Building a nanobody against a staphylococcal DUF1542 domain

The target is a DUF1542 domain-containing protein from Staphylococcus haemolyticus, and the chain used here may be just one domain of it. Domains of this family are helical repeats found in large staphylococcal surface proteins. The site is a mostly helical surface where small and greasy residues (alanine, valine, isoleucine, threonine) lie among many lysines and a few acidic residues.

Target sequence: MQPAVVKKDQAKAEIDNVAQAKKAEIDRNSNATEEEKVAAKSKVDEAATTIKQAIDKAVNNSEVDNAIDVGKTAINNIEADNSAKSKAIKHLQELVKQQMTKIEF

The binder is a nanobody, a single antibody domain that reaches its target mainly through three loops, CDR1, CDR2 and CDR3. Its residues are numbered sequentially along the chain, not by an antibody scheme.

Starting nanobody: QVQLVQSGGGLVQAGGSLRLSCAASVRLFGLYDVGWYRQAPGKQRELVADINIFSSPNYADSGKGRFTISRDNAKNTVYLQMNRLKPEDTAVYYCHAGPLVNRKSSAWGQGTQVTVSS

Predicted complex (target, then binder):
Amino acid sequence: MQPAVVKKDQAKAEIDNVAQAKKAEIDRNSNATEEEKVAAKSKVDEAATTIKQAIDKAVNNSEVDNAIDVGKTAINNIEADNSAKSKAIKHLQELVKQQMTKIEF
Amino acid sequence: QVQLVQSGGGLVQAGGSLRLSCAASVRLFGLYDVGWYRQAPGKQRELVADINIFSSPNYADSGKGRFTISRDNAKNTVYLQMNRLKPEDTAVYYCHAGPLVNRKSSAWGQGTQVTVSS
Repeated sequence: MQPAVVKKDQAKAEIDNVAQAKKAEIDRNSNATEEEKVAAKSKVDEAATTIKQAIDKAVNNSEVDNAIDVGKTAINNIEADNSAKSKAIKHLQELVKQQMTKIEF
Repeated sequence: QVQLVQSGGGLVQAGGSLRLSCAASVRLFGLYDVGWYRQAPGKQRELVADINIFSSPNYADSGKGRFTISRDNAKNTVYLQMNRLKPEDTAVYYCHAGPLVNRKSSAWGQGTQVTVSS
């Protein structure tokens, strides 16, 4: 069985790879200003830091895998621009949360 | 697995303030989106506010400008500060925690009554 230290190092490397890929995507966003790109990349870095801290606190492989899944989802949802498309996506996400509440009840 | 224990609430006159707290018994609280919902008699439960794992808040129109959600990941706690309360804010308030990717792990608090008298 591989030691937990090696799995955590691999998980953090995975998060860093996802973060780097997302920052490259942000740089390619022709609808965003340079200020918006810098702000979005800062959010990507904050997300990566948050997830790596959670990986460090994990005590089993399941918790490490969960942190990876949360991290990939959170990082991939970061958008650079404030276009109508991005605002519509956020509105749809809120509607989905409201619908999921009805399903859970 | 996830248990949410609420505190705060009660009776307050219109214009007053209340602070709701919700403490979570989970490992890795920082991986959860957490929020507050409310349900008034005869109405469906509705979102009041939520806050994602990066402490970025989202507010429903009903409380925007009057309510502030915050989280303290060191204490596994989410807060709702409610100012300038109105009688229409009267409801049972529930905290909710759910991970971004796995809704099977979501949980609700026990509910707390907020009553705003005119």

On the target, the site runs along helical residues from K43 to A74, takes in a second stretch from E94 to E104, and includes the loop residues A58, V59, I78 and F105. The starting nanobody has no modelled pose that can be trusted, so its contacts are unknown. Structures and binding effects alike are computed here, not measured, and may be wrong. Each variant is compared with the working design, meaning the best one so far.

The first mutation is R27→Y, at the start of CDR1. Against the target, this variant is predicted to perform worse than the working design, which stays as it is. The swap trades a long, positively charged side chain for an aromatic one. Neither version docks in a way the model trusts, so the contacts cannot say why it falls behind.

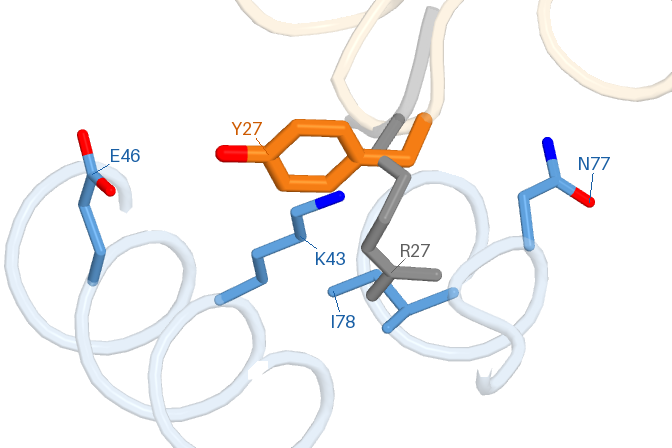
R27→Y in CDR1, with the old side chain in gray, the new one in orange and target residues K43, E46, N77 and I78 in blue; the old binder is laid onto the new pose. In every panel, a dashed line is a polar contact in that particular model; the text goes by what most predictions agree on, which may be fewer bonds.

The next variant joins two CDR2 mutations, D50→S + F54→M. It is probably a much better binder by prediction, and both changes are carried forward. A usable pose now appears. In it the binder's M54 rests against K43, A47 and I78 of the target, while S50 makes no lasting contact. Methionine's greasy side chain plausibly suits A47 and I78, but the two mutations arrive together, so neither can be credited alone.

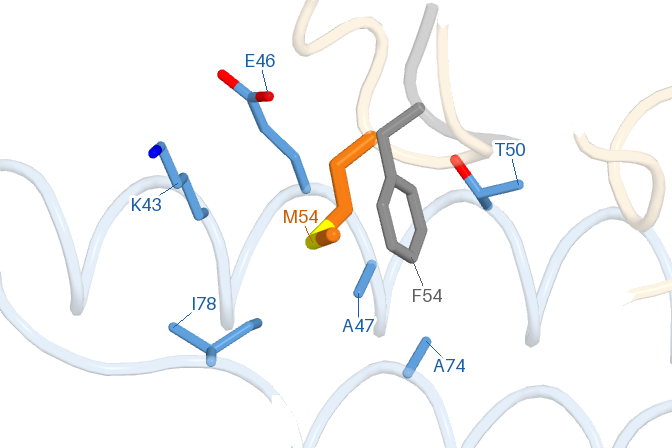
F54→M in CDR2, with target residues K43, E46, A47, T50, A74 and I78.

L31→M follows, in the middle of CDR1. Versus the working design, this variant is probably the weaker binder, according to the prediction, and L31 is kept. Both side chains sit against the target's A54, A67 and V70, so the direct contacts look unchanged. The visible loss is in CDR3, where the binder's L100 gives up V70, T73 and A74. Perhaps the longer, more flexible methionine fits less neatly and disturbs its neighbor.

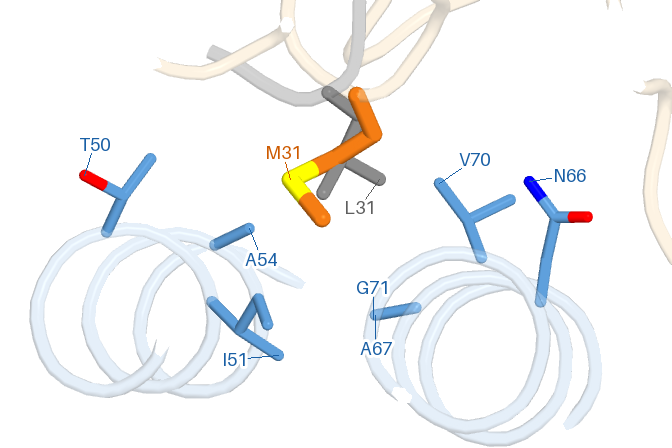
L31→M in CDR1, with target residues T50, I51, A54, N66, A67, V70 and G71.

The same position is then changed to an aromatic residue, L31→F. With it in place, the target is predicted to be engaged far worse than by the working design, so leucine stays. L31's contacts with A54, A67 and V70 disappear along with any dependable pose. A likely reason is size: phenylalanine's ring may be too bulky for a spot that leucine fills.

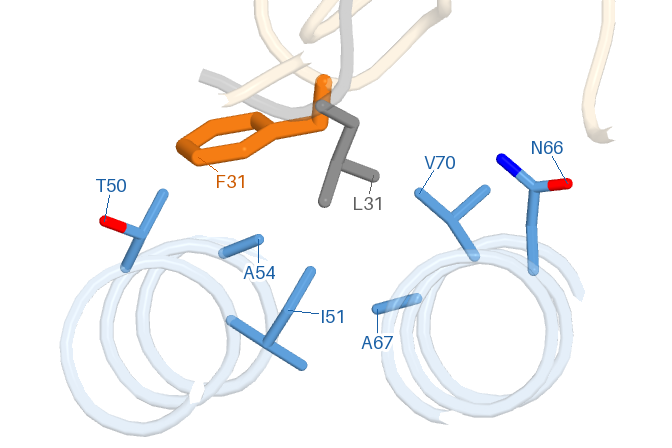
L31→F in CDR1, with target residues T50, I51, A54, N66, A67 and V70.

What is modelled next is G30→E, one position earlier in CDR1, and it appears to enhance binding to the target. The mutation joins the working design. Glycine has no side chain and only grazes the target's T50. E30 lies against T50, A54 and K57, and its negative charge forms a salt bridge with the positive K57. The gain probably comes from putting a side chain where there was none, with the charge pairing as a possible extra.

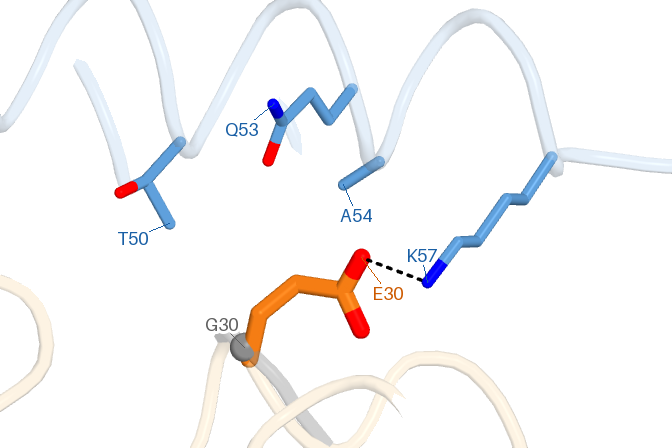
G30→E in CDR1, with target residues T50, Q53, A54 and K57.

Three mutations come together in E30→N + I53→M + M54→Q, one in CDR1 and two in CDR2. Once they are made, the binder is expected to grip the target far more loosely than the working design does, and none is kept. Beforehand, E30 holds T50, A54 and K57, I53 touches A74, and M54 covers K43, A47 and I78. Afterward the model finds no reliable docking. Polar glutamine is a poor match for the greasy part of M54's surroundings, but the variant cannot show which change does the damage.

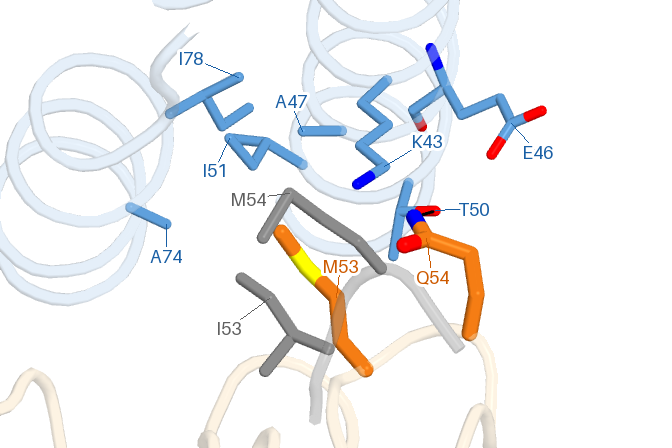
M54→Q and I53→M in CDR2, with target residues K43, E46, A47, T50, I51, A74 and I78.

The next variant spreads its mutations over all three loops: R27→W + I53→N + V101→S. Against the target, it is predicted to perform far worse than the working design, which is left unchanged. In that design the R27 side chain hydrogen-bonds to the backbone of K57, pairs its charge with E63 and lies against V59 and E63. I53 touches A74, and V101 in CDR3 covers D69, V70 and T73. The variant has no trustworthy pose. Tryptophan cannot replace arginine's charge, and the other two changes swap greasy side chains for polar ones, but their shares in the loss cannot be separated.

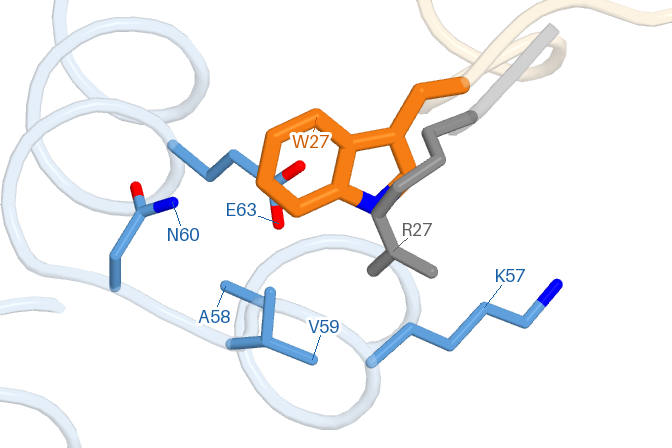
R27→W in CDR1, with target residues K57, A58, V59, N60 and E63; the variant is laid onto the earlier design's pose.

Attention turns to CDR3 with P99→H. This is probably a better binder, as far as the prediction goes, and H99 is carried forward. P99 has no lasting contact with the target, whereas H99 hydrogen-bonds to the target's N66. The neighboring V101 loses its touch on T73 in exchange. Histidine's polar ring can form a hydrogen bond that proline's side chain cannot, which may account for the gain.

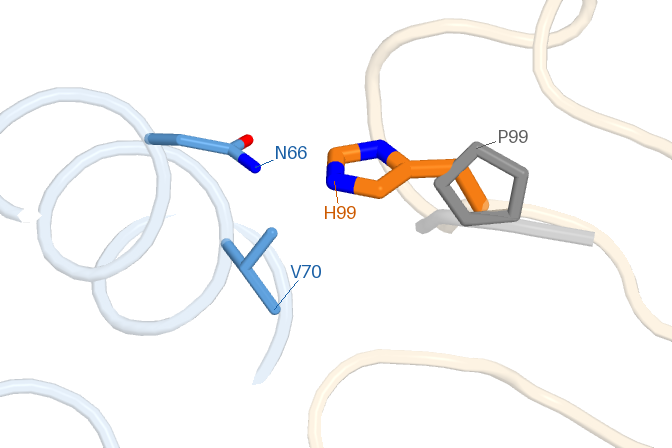
P99→H in CDR3, with target residues N66 and V70; the old binder is laid onto the new pose.

In CDR2, S56→D places a negative charge near the target's K43. Versus the working design, the variant is probably an equally good binder, by prediction, and S56 is retained. Serine only grazes K43, while D56 forms a salt bridge with it. The new contact is chemically sensible but brings no predicted gain, perhaps because a surface charge pair adds little once the cost of drying both charges is paid.

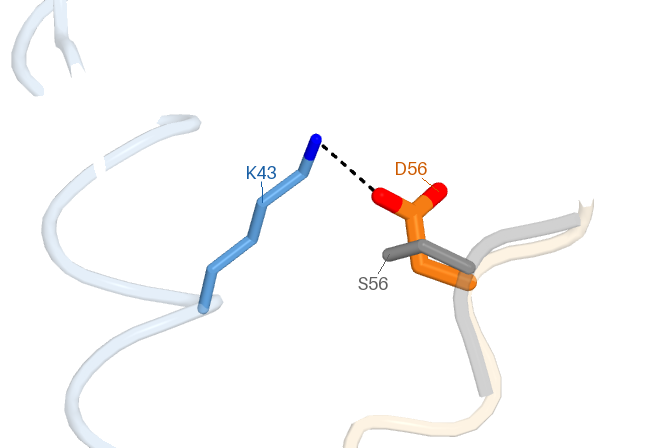
S56→D in CDR2, with target residue K43.

L28→N replaces a greasy CDR1 residue with a small polar one. With it in place, the target is predicted to be engaged worse than by the working design, so L28 stays. L28 nestles against A54, K57 and E63, but N28 has only a slight touch on N66. Nearby, R27's backbone gains a hydrogen bond to K57, while R27 no longer lies against E63 and E30 no longer lies against K57. The lost greasy contact probably outweighs the added bond.

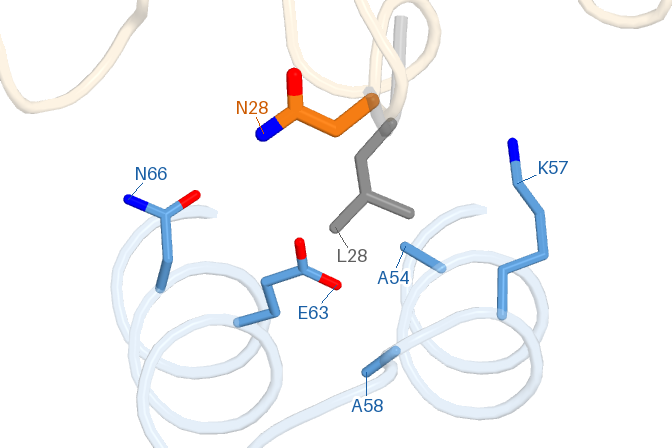
L28→N in CDR1, with target residues A54, K57, A58, E63 and N66.

Back at position 31, L31→V shortens the side chain while keeping it greasy. What is modelled appears to impair binding to the target severely, and L31 remains. Of the three target residues that leucine covers, A54, A67 and V70, valine keeps only V70. E30 also lets go of A54. Valine is probably too short to fill the space.

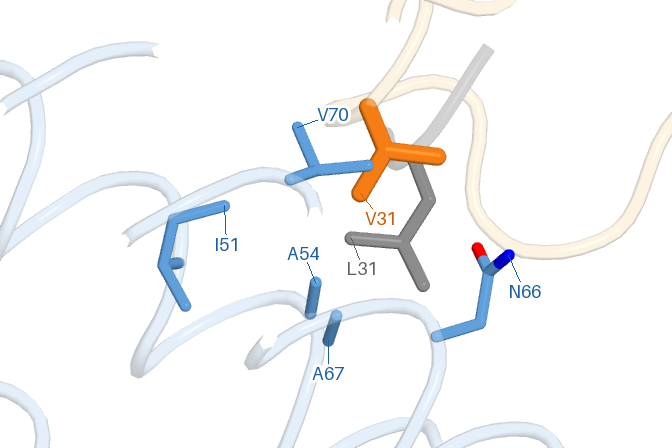
L31→V in CDR1, with target residues I51, A54, N66, A67 and V70.

The next variant combines S56→Y + L100→P + V101→K, one mutation in CDR2 and two in CDR3. Once they are made, the binder is expected to grip the target far more loosely than the working design does, and all three are dropped. Some contacts actually grow: Y56 lies on K43 and hydrogen-bonds to E46, and K101 adds a salt bridge with D69 and a hydrogen bond to T73. On the other side, P100 keeps V70 but loses T73 and A74, and the backbone hydrogen bond from I53 to T50 is gone. The contacts do not settle which change is to blame.

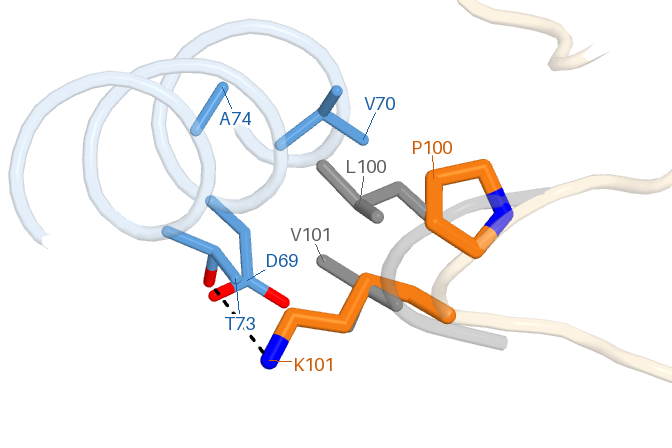
V101→K and L100→P in CDR3, with target residues D69, V70, T73 and A74.

L28→R puts a long, positively charged side chain where the working design has leucine. Against the target, the variant is predicted to perform far worse than that design, so L28 is kept again. The leucine's contacts with A54, K57 and E63 give way to a pose too uncertain to read. One plausible reason is that a positive charge is unwelcome so close to the target's own K57.

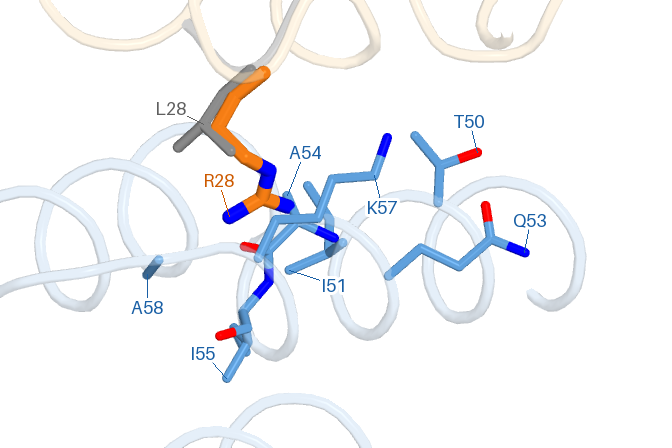
L28→R in CDR1, with target residues T50, I51, Q53, A54, I55, K57 and A58; the variant is laid onto the earlier design's pose.

R27→Y returns, now in a design with a readable pose. It is probably a much worse binder, the prediction says, and R27 stays. Y27 still hydrogen-bonds to the backbone of K57 and lies against K57 and E63, but it loses V59 and the salt bridge with E63. Tyrosine carries no positive charge to pair with that glutamate, which probably explains much of the loss.

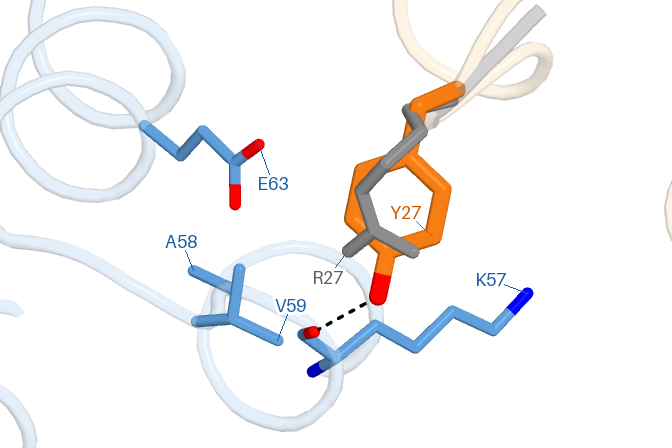
R27→Y in CDR1, with target residues K57, A58, V59 and E63.

One mutation in each loop makes up E30→M + N58→L + L100→V. Versus the working design, this variant is probably the stronger binder, by prediction, and all three changes are adopted. M30 gives up the salt bridge with K57 but still covers T50, A54 and K57. L58 lies against E94, where N58 had no lasting contact. V100 keeps V70 and T73 but loses A74, and R27 no longer lies against E63. The added reach of L58 may help, though the variant does not isolate it.

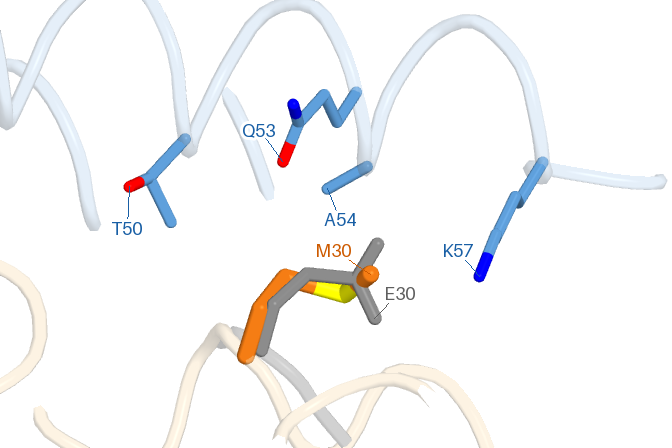
E30→M in CDR1, with target residues T50, Q53, A54 and K57.

L58→F then tests a larger greasy side chain at the new CDR2 position. With it in place, the target is predicted to be engaged about as well as by the working design, and L58 is kept. F58 loses the contact with E94, while R27 settles back against E63. These shifts may offset each other.

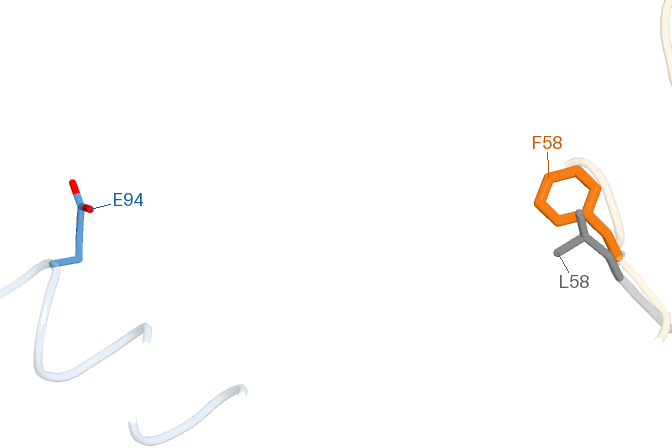
L58→F in CDR2, with target residue E94.

The overall best is therefore the design carrying G30→M, D50→S, F54→M, N58→L, P99→H and L100→V relative to the start. It is predicted to bind far better than the starting nanobody, and its modelled interface is confident.

Final sequence: QVQLVQSGGGLVQAGGSLRLSCAASVRLFMLYDVGWYRQAPGKQRELVASINIMSSPLYADSGKGRFTISRDNAKNTVYLQMNRLKPEDTAVYYCHAGHVVNRKSSAWGQGTQVTVSS

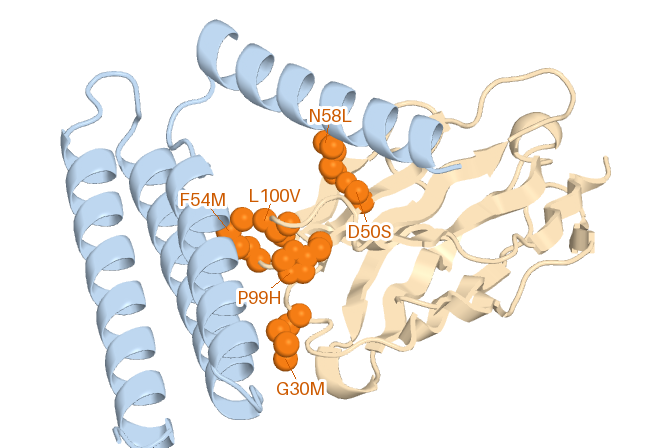
The whole final complex, with the target in pale blue, the binder in pale orange and the side chains that differ from the start as orange spheres.

For this target, the predictions favor a CDR1 that combines one positive charge with well-fitted greasy side chains. Position 27 wants arginine, which bonds to the backbone of K57 and pairs with E63; tyrosine falls short both times, and tryptophan appears only in a failing combination. Position 28 wants leucine against A54, K57 and E63, not polar asparagine or charged arginine. Position 31 is the most exacting: leucine fits A54, A67 and V70, while methionine, phenylalanine and valine all lose ground. Position 30 benefits from a side chain that reaches T50, A54 and K57. Glutamate improves on glycine, and methionine also serves, though it arrives with other changes.

In CDR2, I53 and M54 supply greasy contact around A74, A47 and I78, but polar replacements there are tried only in combinations. Position 58 accepts leucine or phenylalanine about equally, and a charge at position 56 brings no clear benefit. In CDR3, valines at 100 and 101 cover V70 and its neighbors, though no variant tests either alone. H99 helps when introduced, yet its bond to N66 is absent from the final interface, so that explanation deserves caution. D33, never varied, forms a salt bridge with K97.

What to avoid, on these predictions, is polarity or extra positive charge at position 28, a change of size or shape at position 31, and the loss of arginine at 27. It is also unwise to judge a mutation by its new contacts alone: an added salt bridge or hydrogen bond does not reliably bring a better predicted binder here.